The target is the GIY-YIG domain of UvrABC system protein C from Leptospira borgpetersenii serovar Hardjo-bovis: ISPGCYLWKSRKGEVLYIGKAKNLDKRVRNYLKENHPDIKTRALQKEIFDLDWIATGTEKEALILEATLIKKHNPRFNV

The starting binder is a 112-residue nanobody: EVQLVESGGGLVQAGGSLRLSCVASGITISTRSMAWYRQPPGNERDWVATILNKLRLYADSVKGRFTVSRDNAKNTLYLQMNSLEPEDTATYYCWDGNSDIWGQGTLVTVSS

In silico complex, binder last:
Amino acid sequence: ISPGCYLWKSRKGEVLYIGKAKNLDKRVRNYLKENHPDIKTRALQKEIFDLDWIATGTEKEALILEATLIKKHNPRFNV
Amino acid sequence: EVQLVESGGGLVQAGGSLRLSCVASGITISTRSMAWYRQPPGNERDWVATILNKLRLYADSVKGRFTVSRDNAKNTLYLQMNSLEPEDTATYYCWDGNSDIWGQGTLVTVSS
């Protein structure tokens, strides 16, 4: 399982949120879980439709890529 | 109004198979993050499977035995359950993750 970045997308293709993960499968499960107390996660859940991901060779590369993608897309759900 | 109606539950012997259906109205199922959960008697609701676009995820306890799918023409979500075990006994619910709406549930009982 390689590290990488994931991009949550709306039905219309808008990039809603960008993150990084060591284990993409585990991270995606957490976002798709029913009714969490975290209001931001619940709001994101209401809009997600699709997921893209970009694998990297290392976790450090994933961190750098995450920052680059956030600057590029300025997603509504990233702080 | 979003409504989800599960069906297909029943009594089945261990090793058997069952297909659950969840018919949706008020939403178009193909555009949704949908999931199956189950609640064993006297226990909390547990996640079973999720479908989102082409992505399909399963709990470790059901991986390789259960398959989530949908039929867009019928606006219906399915859970194909194979190699059933008594531990799979539960009320099964479908869930629309985008609206946070649940169905009423369908009971699956797996006898030894």

The site on the target combines helical residues (D25, V28, R29, L32, Q45 to E47), strand residues (W8, F49 to D52) and loop residues (R11, K33, E34, I48). Both chains are numbered sequentially, without antibody conventions. All structures and binding outcomes are computed, not measured. Each round edits the template, meaning the best design so far. The first template is the starting nanobody, which has no reliable modelled position on the target.

## Round 1: Three loops

The binder carrying R32H, L52S, Y58R and N98D is predicted to underperform the template. These edits span all three CDRs, but neither design can be placed reliably, so no contact explains the loss.

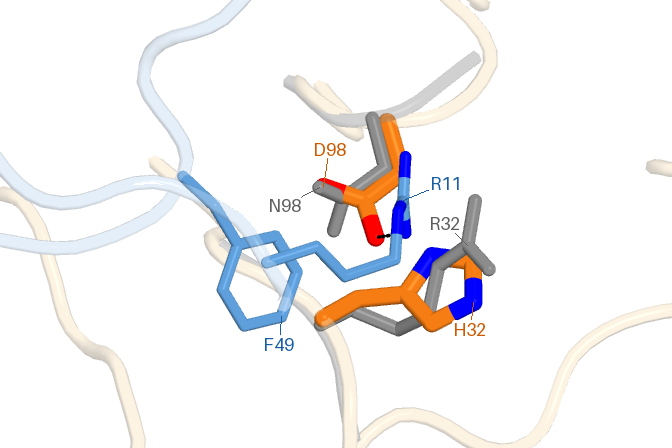
N98D and R32H near target R11 and F49, with the old binder laid onto the new pose, old side chains in gray, new ones in orange and target residues in blue. Throughout, dashed lines are the polar contacts of just the one model drawn; only those that persist from model to model count as bonds in the text.

## Round 2: Positions 58 and 97

Versus the template, the Y58L, G97D variant is expected to be the weaker binder. CDR2 loses an aromatic ring and CDR3 trades a flexible glycine for an acid, with the binding mode still unresolved.

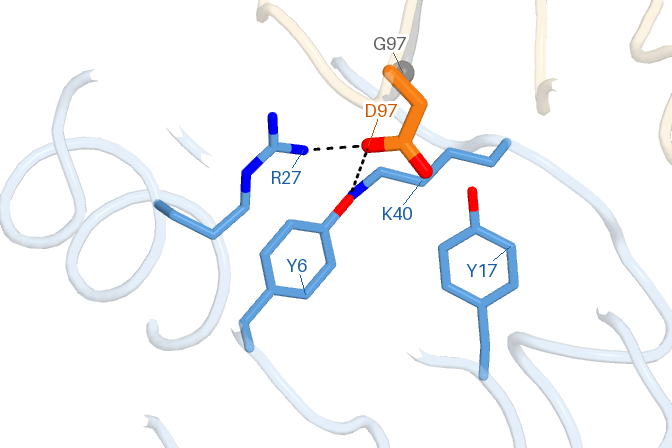
G97D near target Y6, Y17, R27 and K40, with the old binder laid onto the new pose.

## Round 3: Positions 33 and 57

The S33D, L57M variant is predicted to bind less avidly than the template. A charge in CDR1 and a more flexible hydrophobe in CDR2 yield no dependable complex to interpret, and the starting sequence stays.

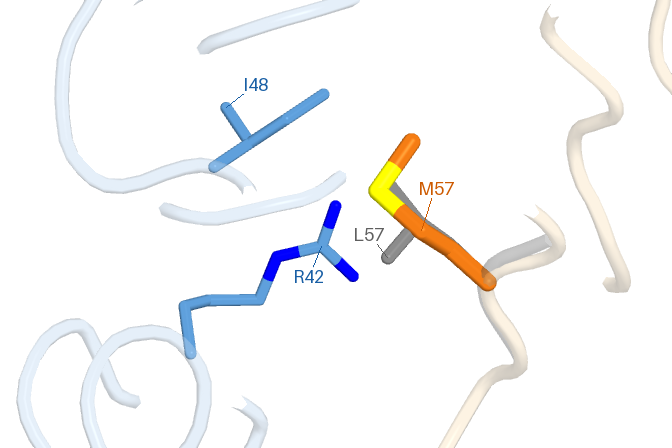
L57M near target R42 and I48, with the old binder laid onto the new pose.

## Round 4: Two tyrosines

For L57Y with N98Y, the computed result is a gain in binding over the template. A defined complex emerges, in which Y57 of CDR2 rests against the target's helical V28 and L32, and Y98 of CDR3 lies against target K46. Rings can cover both hydrophobic side chains and the aliphatic stem of a lysine, though neither edit can be credited alone. This variant becomes the template.

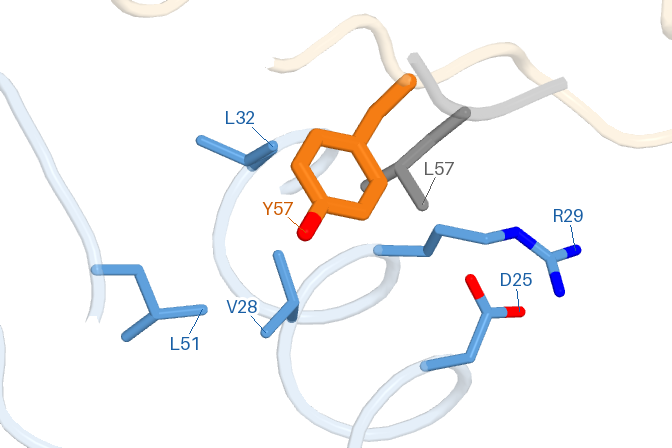
L57Y beside target D25, V28, R29, L32 and L51.

## Round 5: Position 30

Introducing S30R is predicted to lower binding sharply. The CDR1 serine only grazes target F49, yet with arginine the binding mode becomes uncertain. So slight a contact does not explain so large a loss.

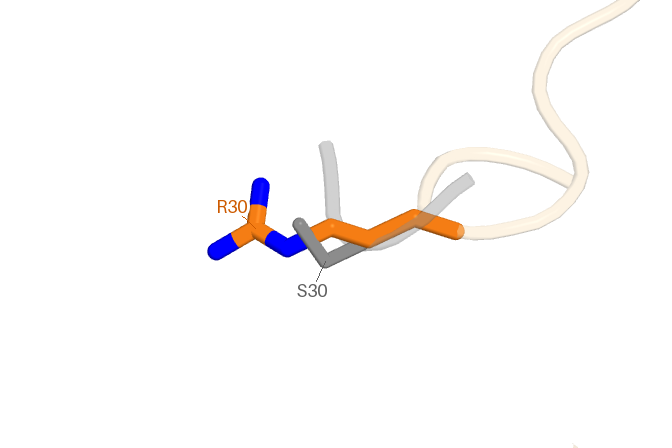
S30R, with no target residue close enough to be drawn.

## Round 6: Positions 31 and 98

The binder carrying T31D and Y98N roughly matches the template in modelled binding. In CDR1, D31 keeps the threonine's packing against target R11 and adds a salt bridge to it. N98 merely brushes target K46, E47 and I48, giving up the ring's packing, while binder L55 gains contact with target L51. These changes may offset one another, and the template is retained.

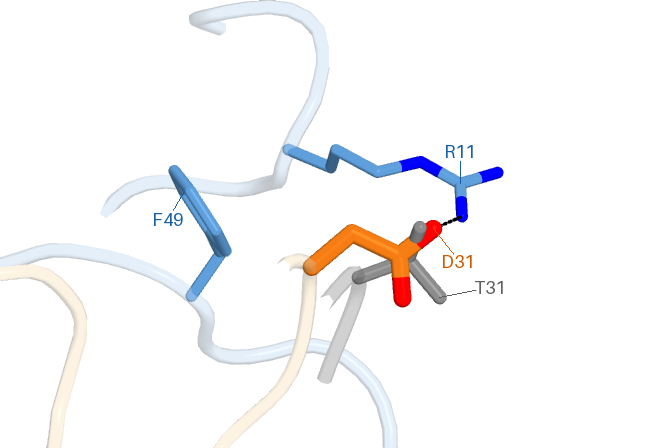
T31D beside target R11 and F49.

## Round 7: Positions 31, 52, 58 and 97

Versus the template, the T31W, L52Y, Y58L, G97P variant is predicted to be a far weaker binder, and it cannot be placed reliably. Template L52 nestles against target W8, I48, F49 and D50, where tyrosine may not fit. Tryptophan beside target R11 or a rigid proline near Q45 could equally be responsible, as could losing Y58's light contact with R29.

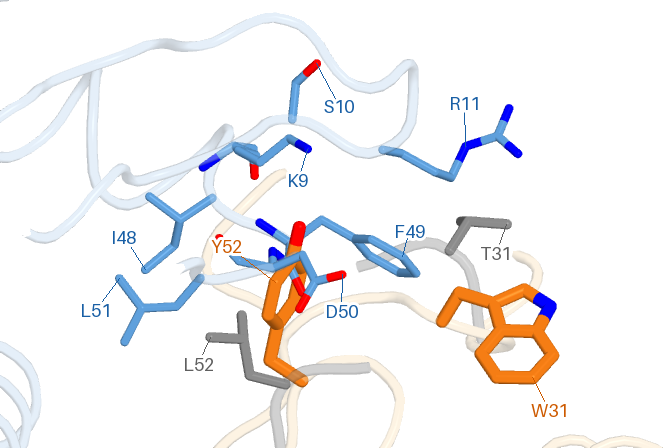
L52Y and T31W near target R11, I48, F49 and D50, with the variant laid onto the template's pose.

## Round 8: Positions 57 and 58

The Y57L, Y58R variant is expected to bind much less avidly than the template. The defined complex disappears along with both rings, one from target V28 and L32 and the other from the edge of R29. An arginine near R29 might be repelled, but the two edits are not separated here.

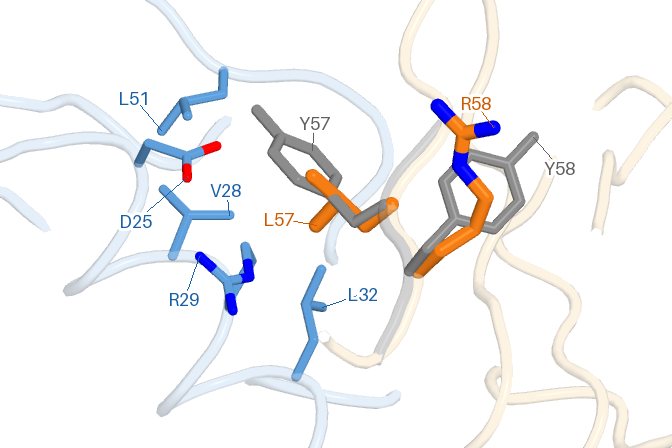
Y57L and Y58R near target V28, R29 and L32, with the variant laid onto the template's pose.

## Round 9: Position 54

For K54N, the computed result is a large loss of binding relative to the template. This CDR2 lysine has no lasting contact with the target, so the contacts do not explain why the variant's placement becomes unreliable.

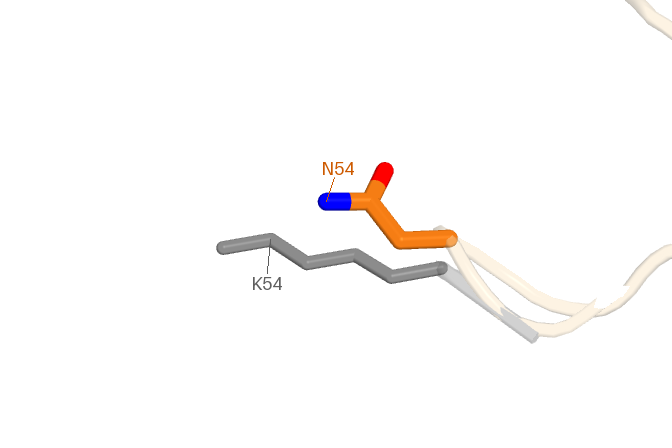
K54N, with the variant laid onto the template's pose and no target residue close enough to be drawn.

## Round 10: Position 33

Introducing S33L is expected to lower binding greatly. The CDR1 serine sits just within reach of target I48, and with leucine no clear binding mode remains. A branched hydrophobe may be too large here, and it also lacks the hydroxyl.

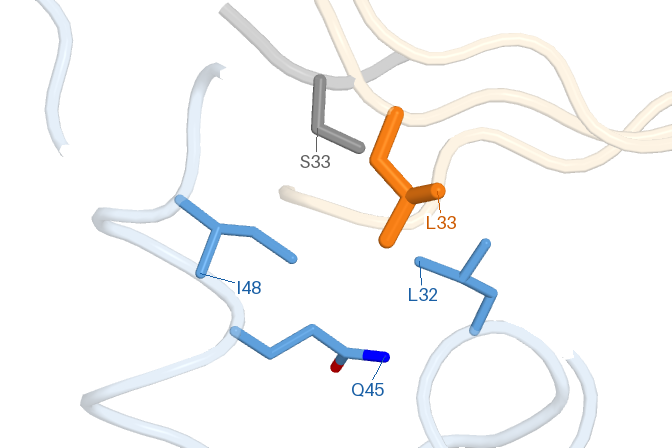
S33L near target L32, Q45 and I48.

## Round 11: Positions 53 and 100

The binder carrying N53Y and D100Q is predicted to fall far short of the template. N53 in CDR2 lies against target F49 and hydrogen-bonds to D50, while D100 in CDR3 forms a salt bridge with target R42. The edits remove both the amide and the charge, and either could account for the loss of a defined complex.

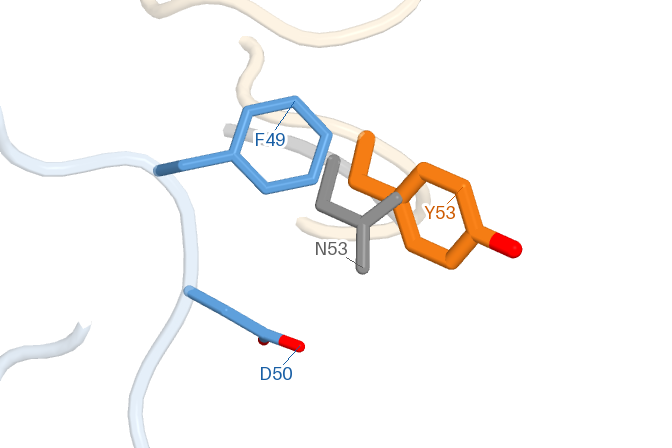
N53Y near target F49 and D50, with the variant laid onto the template's pose.

## Round 12: Positions 31, 54, 97 and 98

Versus the template, the T31D, K54N, G97L, Y98N variant is expected to be the stronger binder. D31 again pairs with target R11. Where glycine only skimmed target Q45 and K46, L97 packs against Q45 and hydrogen-bonds to it through its own backbone. N98 keeps contact with K46 and adds hydrogen bonds to the backbone of Q45 and I48. Binder S33 also bonds to the I48 backbone, although L52 loses its packing on that residue.

Only K54N and G97L distinguish this variant from that of round 6. Since N54 has no persistent contact and was unfavorable alone, L97 plausibly helps seat CDR3, although it is not tested separately. All four edits enter the template.

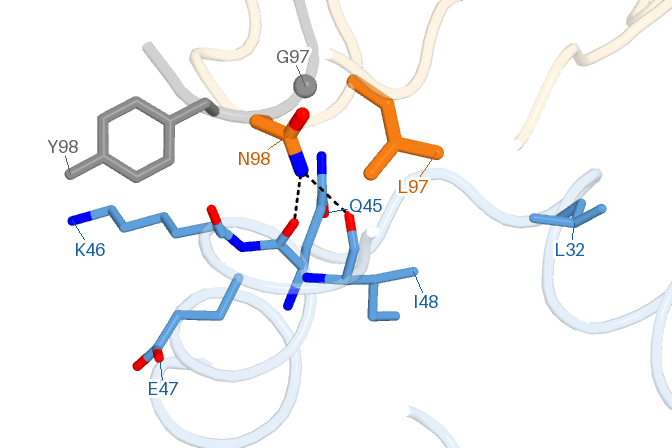
Y98N and G97L beside target L32, Q45, K46, E47 and I48.

## Round 13: Position 98

The N98D variant is predicted to bind far less avidly than the template, and its placement is uncertain. Aspartate resembles asparagine in size but cannot donate hydrogen bonds. It probably faces the backbone carbonyls of target Q45 and I48 with an unsatisfied charge, despite K46 nearby.

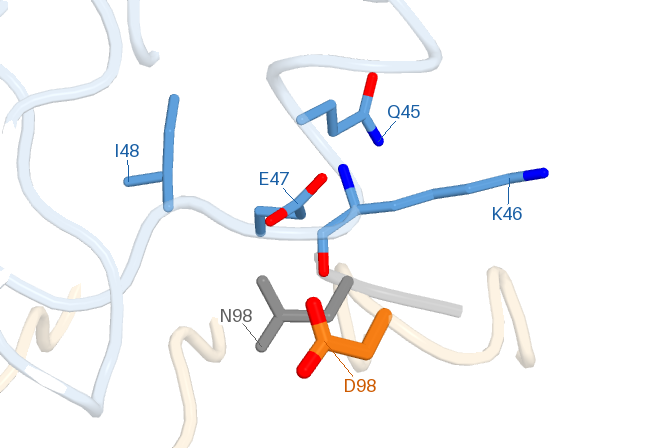
N98D near target Q45, K46, E47 and I48, with the variant laid onto the template's pose.

## Round 14: Positions 50 and 57

For T50K with Y57H, the computed result is a large loss of binding relative to the template. Both original CDR2 residues lean on target L32, with Y57 also covering V28. The variant has no dependable binding mode, perhaps because this hydrophobic patch accommodates a charged lysine or a polar histidine poorly.

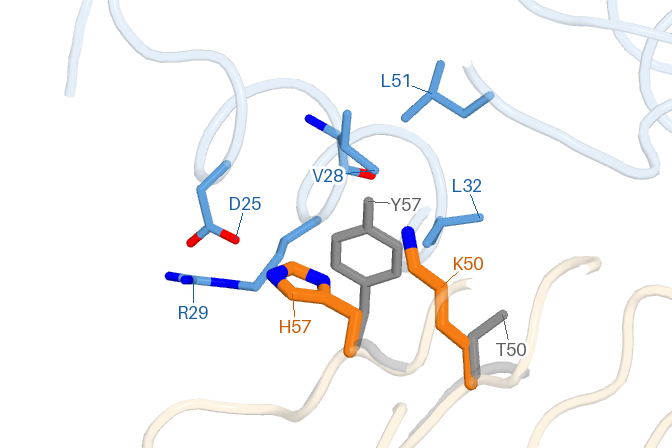
Y57H and T50K near target V28, R29 and L32, with the variant laid onto the template's pose.

## Round 15: Position 97

Introducing L97E is predicted to lower binding steeply, leaving the complex unresolved. Glutamate could still make the backbone hydrogen bond to target Q45, so the cost probably lies in putting a charge where leucine packs.

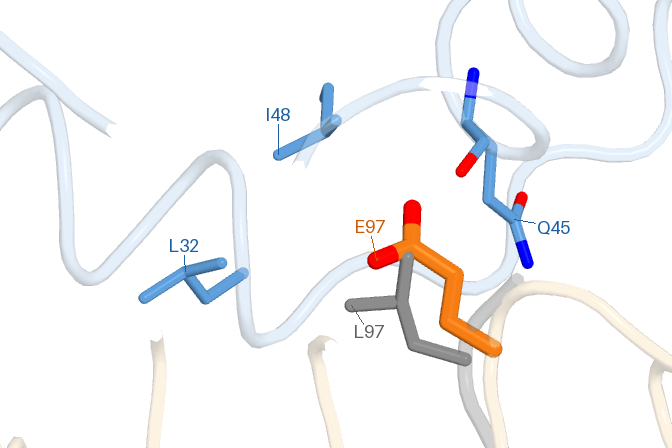
L97E near target L32, Q45 and I48, with the variant laid onto the template's pose.

## Round 16: Position 57

The binder carrying Y57L is predicted to outperform the template by a wide margin. Tyrosine presses against target V28 and L32, whereas leucine only brushes D25, V28, R29 and L32. Binder T50 loses its packing on L32, but N54 now rests against target D50 and hydrogen-bonds to the backbone of L51. The smaller side chain may let CDR2 settle against the target strand. The edit is kept, and its contrast with round 8 implicates Y58R or the different background in that earlier loss.

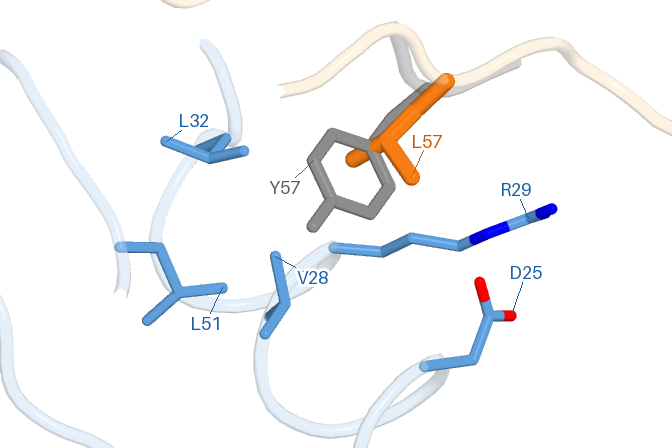
Y57L beside target D25, V28, R29, L32 and L51.

## The resulting design

The best design overall is that of round 16: EVQLVESGGGLVQAGGSLRLSCVASGITISDRSMAWYRQPPGNERDWVATILNNLRLYADSVKGRFTVSRDNAKNTLYLQMNSLEPEDTATYYCWDLNSDIWGQGTLVTVSS

Positions 57 and 98 have returned to their original residues, so only T31D, K54N and G97L separate it from the start. It is predicted to bind far better, with a confidently modelled interface.

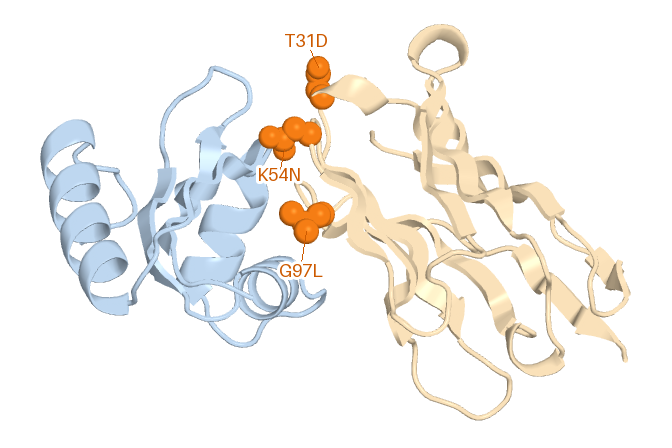
The whole final complex, with the target in pale blue, the binder in pale orange and side chains that differ from the start as orange spheres.

## What the target asks of a binder

The predictions favor compact polar side chains along target residues 45 to 51. Binder S33 and N98 bond to the target backbone at I48, and N98 also at Q45, while N53 and N54 engage F49 to L51. Leucines supply the packing, with L97 against target L32 and Q45 and L52 against W8. An acid at position 31 complements target R11.

The framework also contributes, although it was never edited. Binder Y37, W102 and the CDR3 residue W95 gather at target E34. Target R29 meets binder W47, D60 and the backbone of Y58, with the like charge of K63 close by.

The predictions disfavor acids at 97 and 98, leucine at 33 and arginine at 30. Added bulk at 52 or 53 and positive charge at 50 or 58 are suspect, but appear only in combined edits. Context matters at 54 and 57: asparagine at 54 is unfavorable on an earlier template, and leucine at 57 is preferred to tyrosine once D31, N54, L97 and N98 are in place.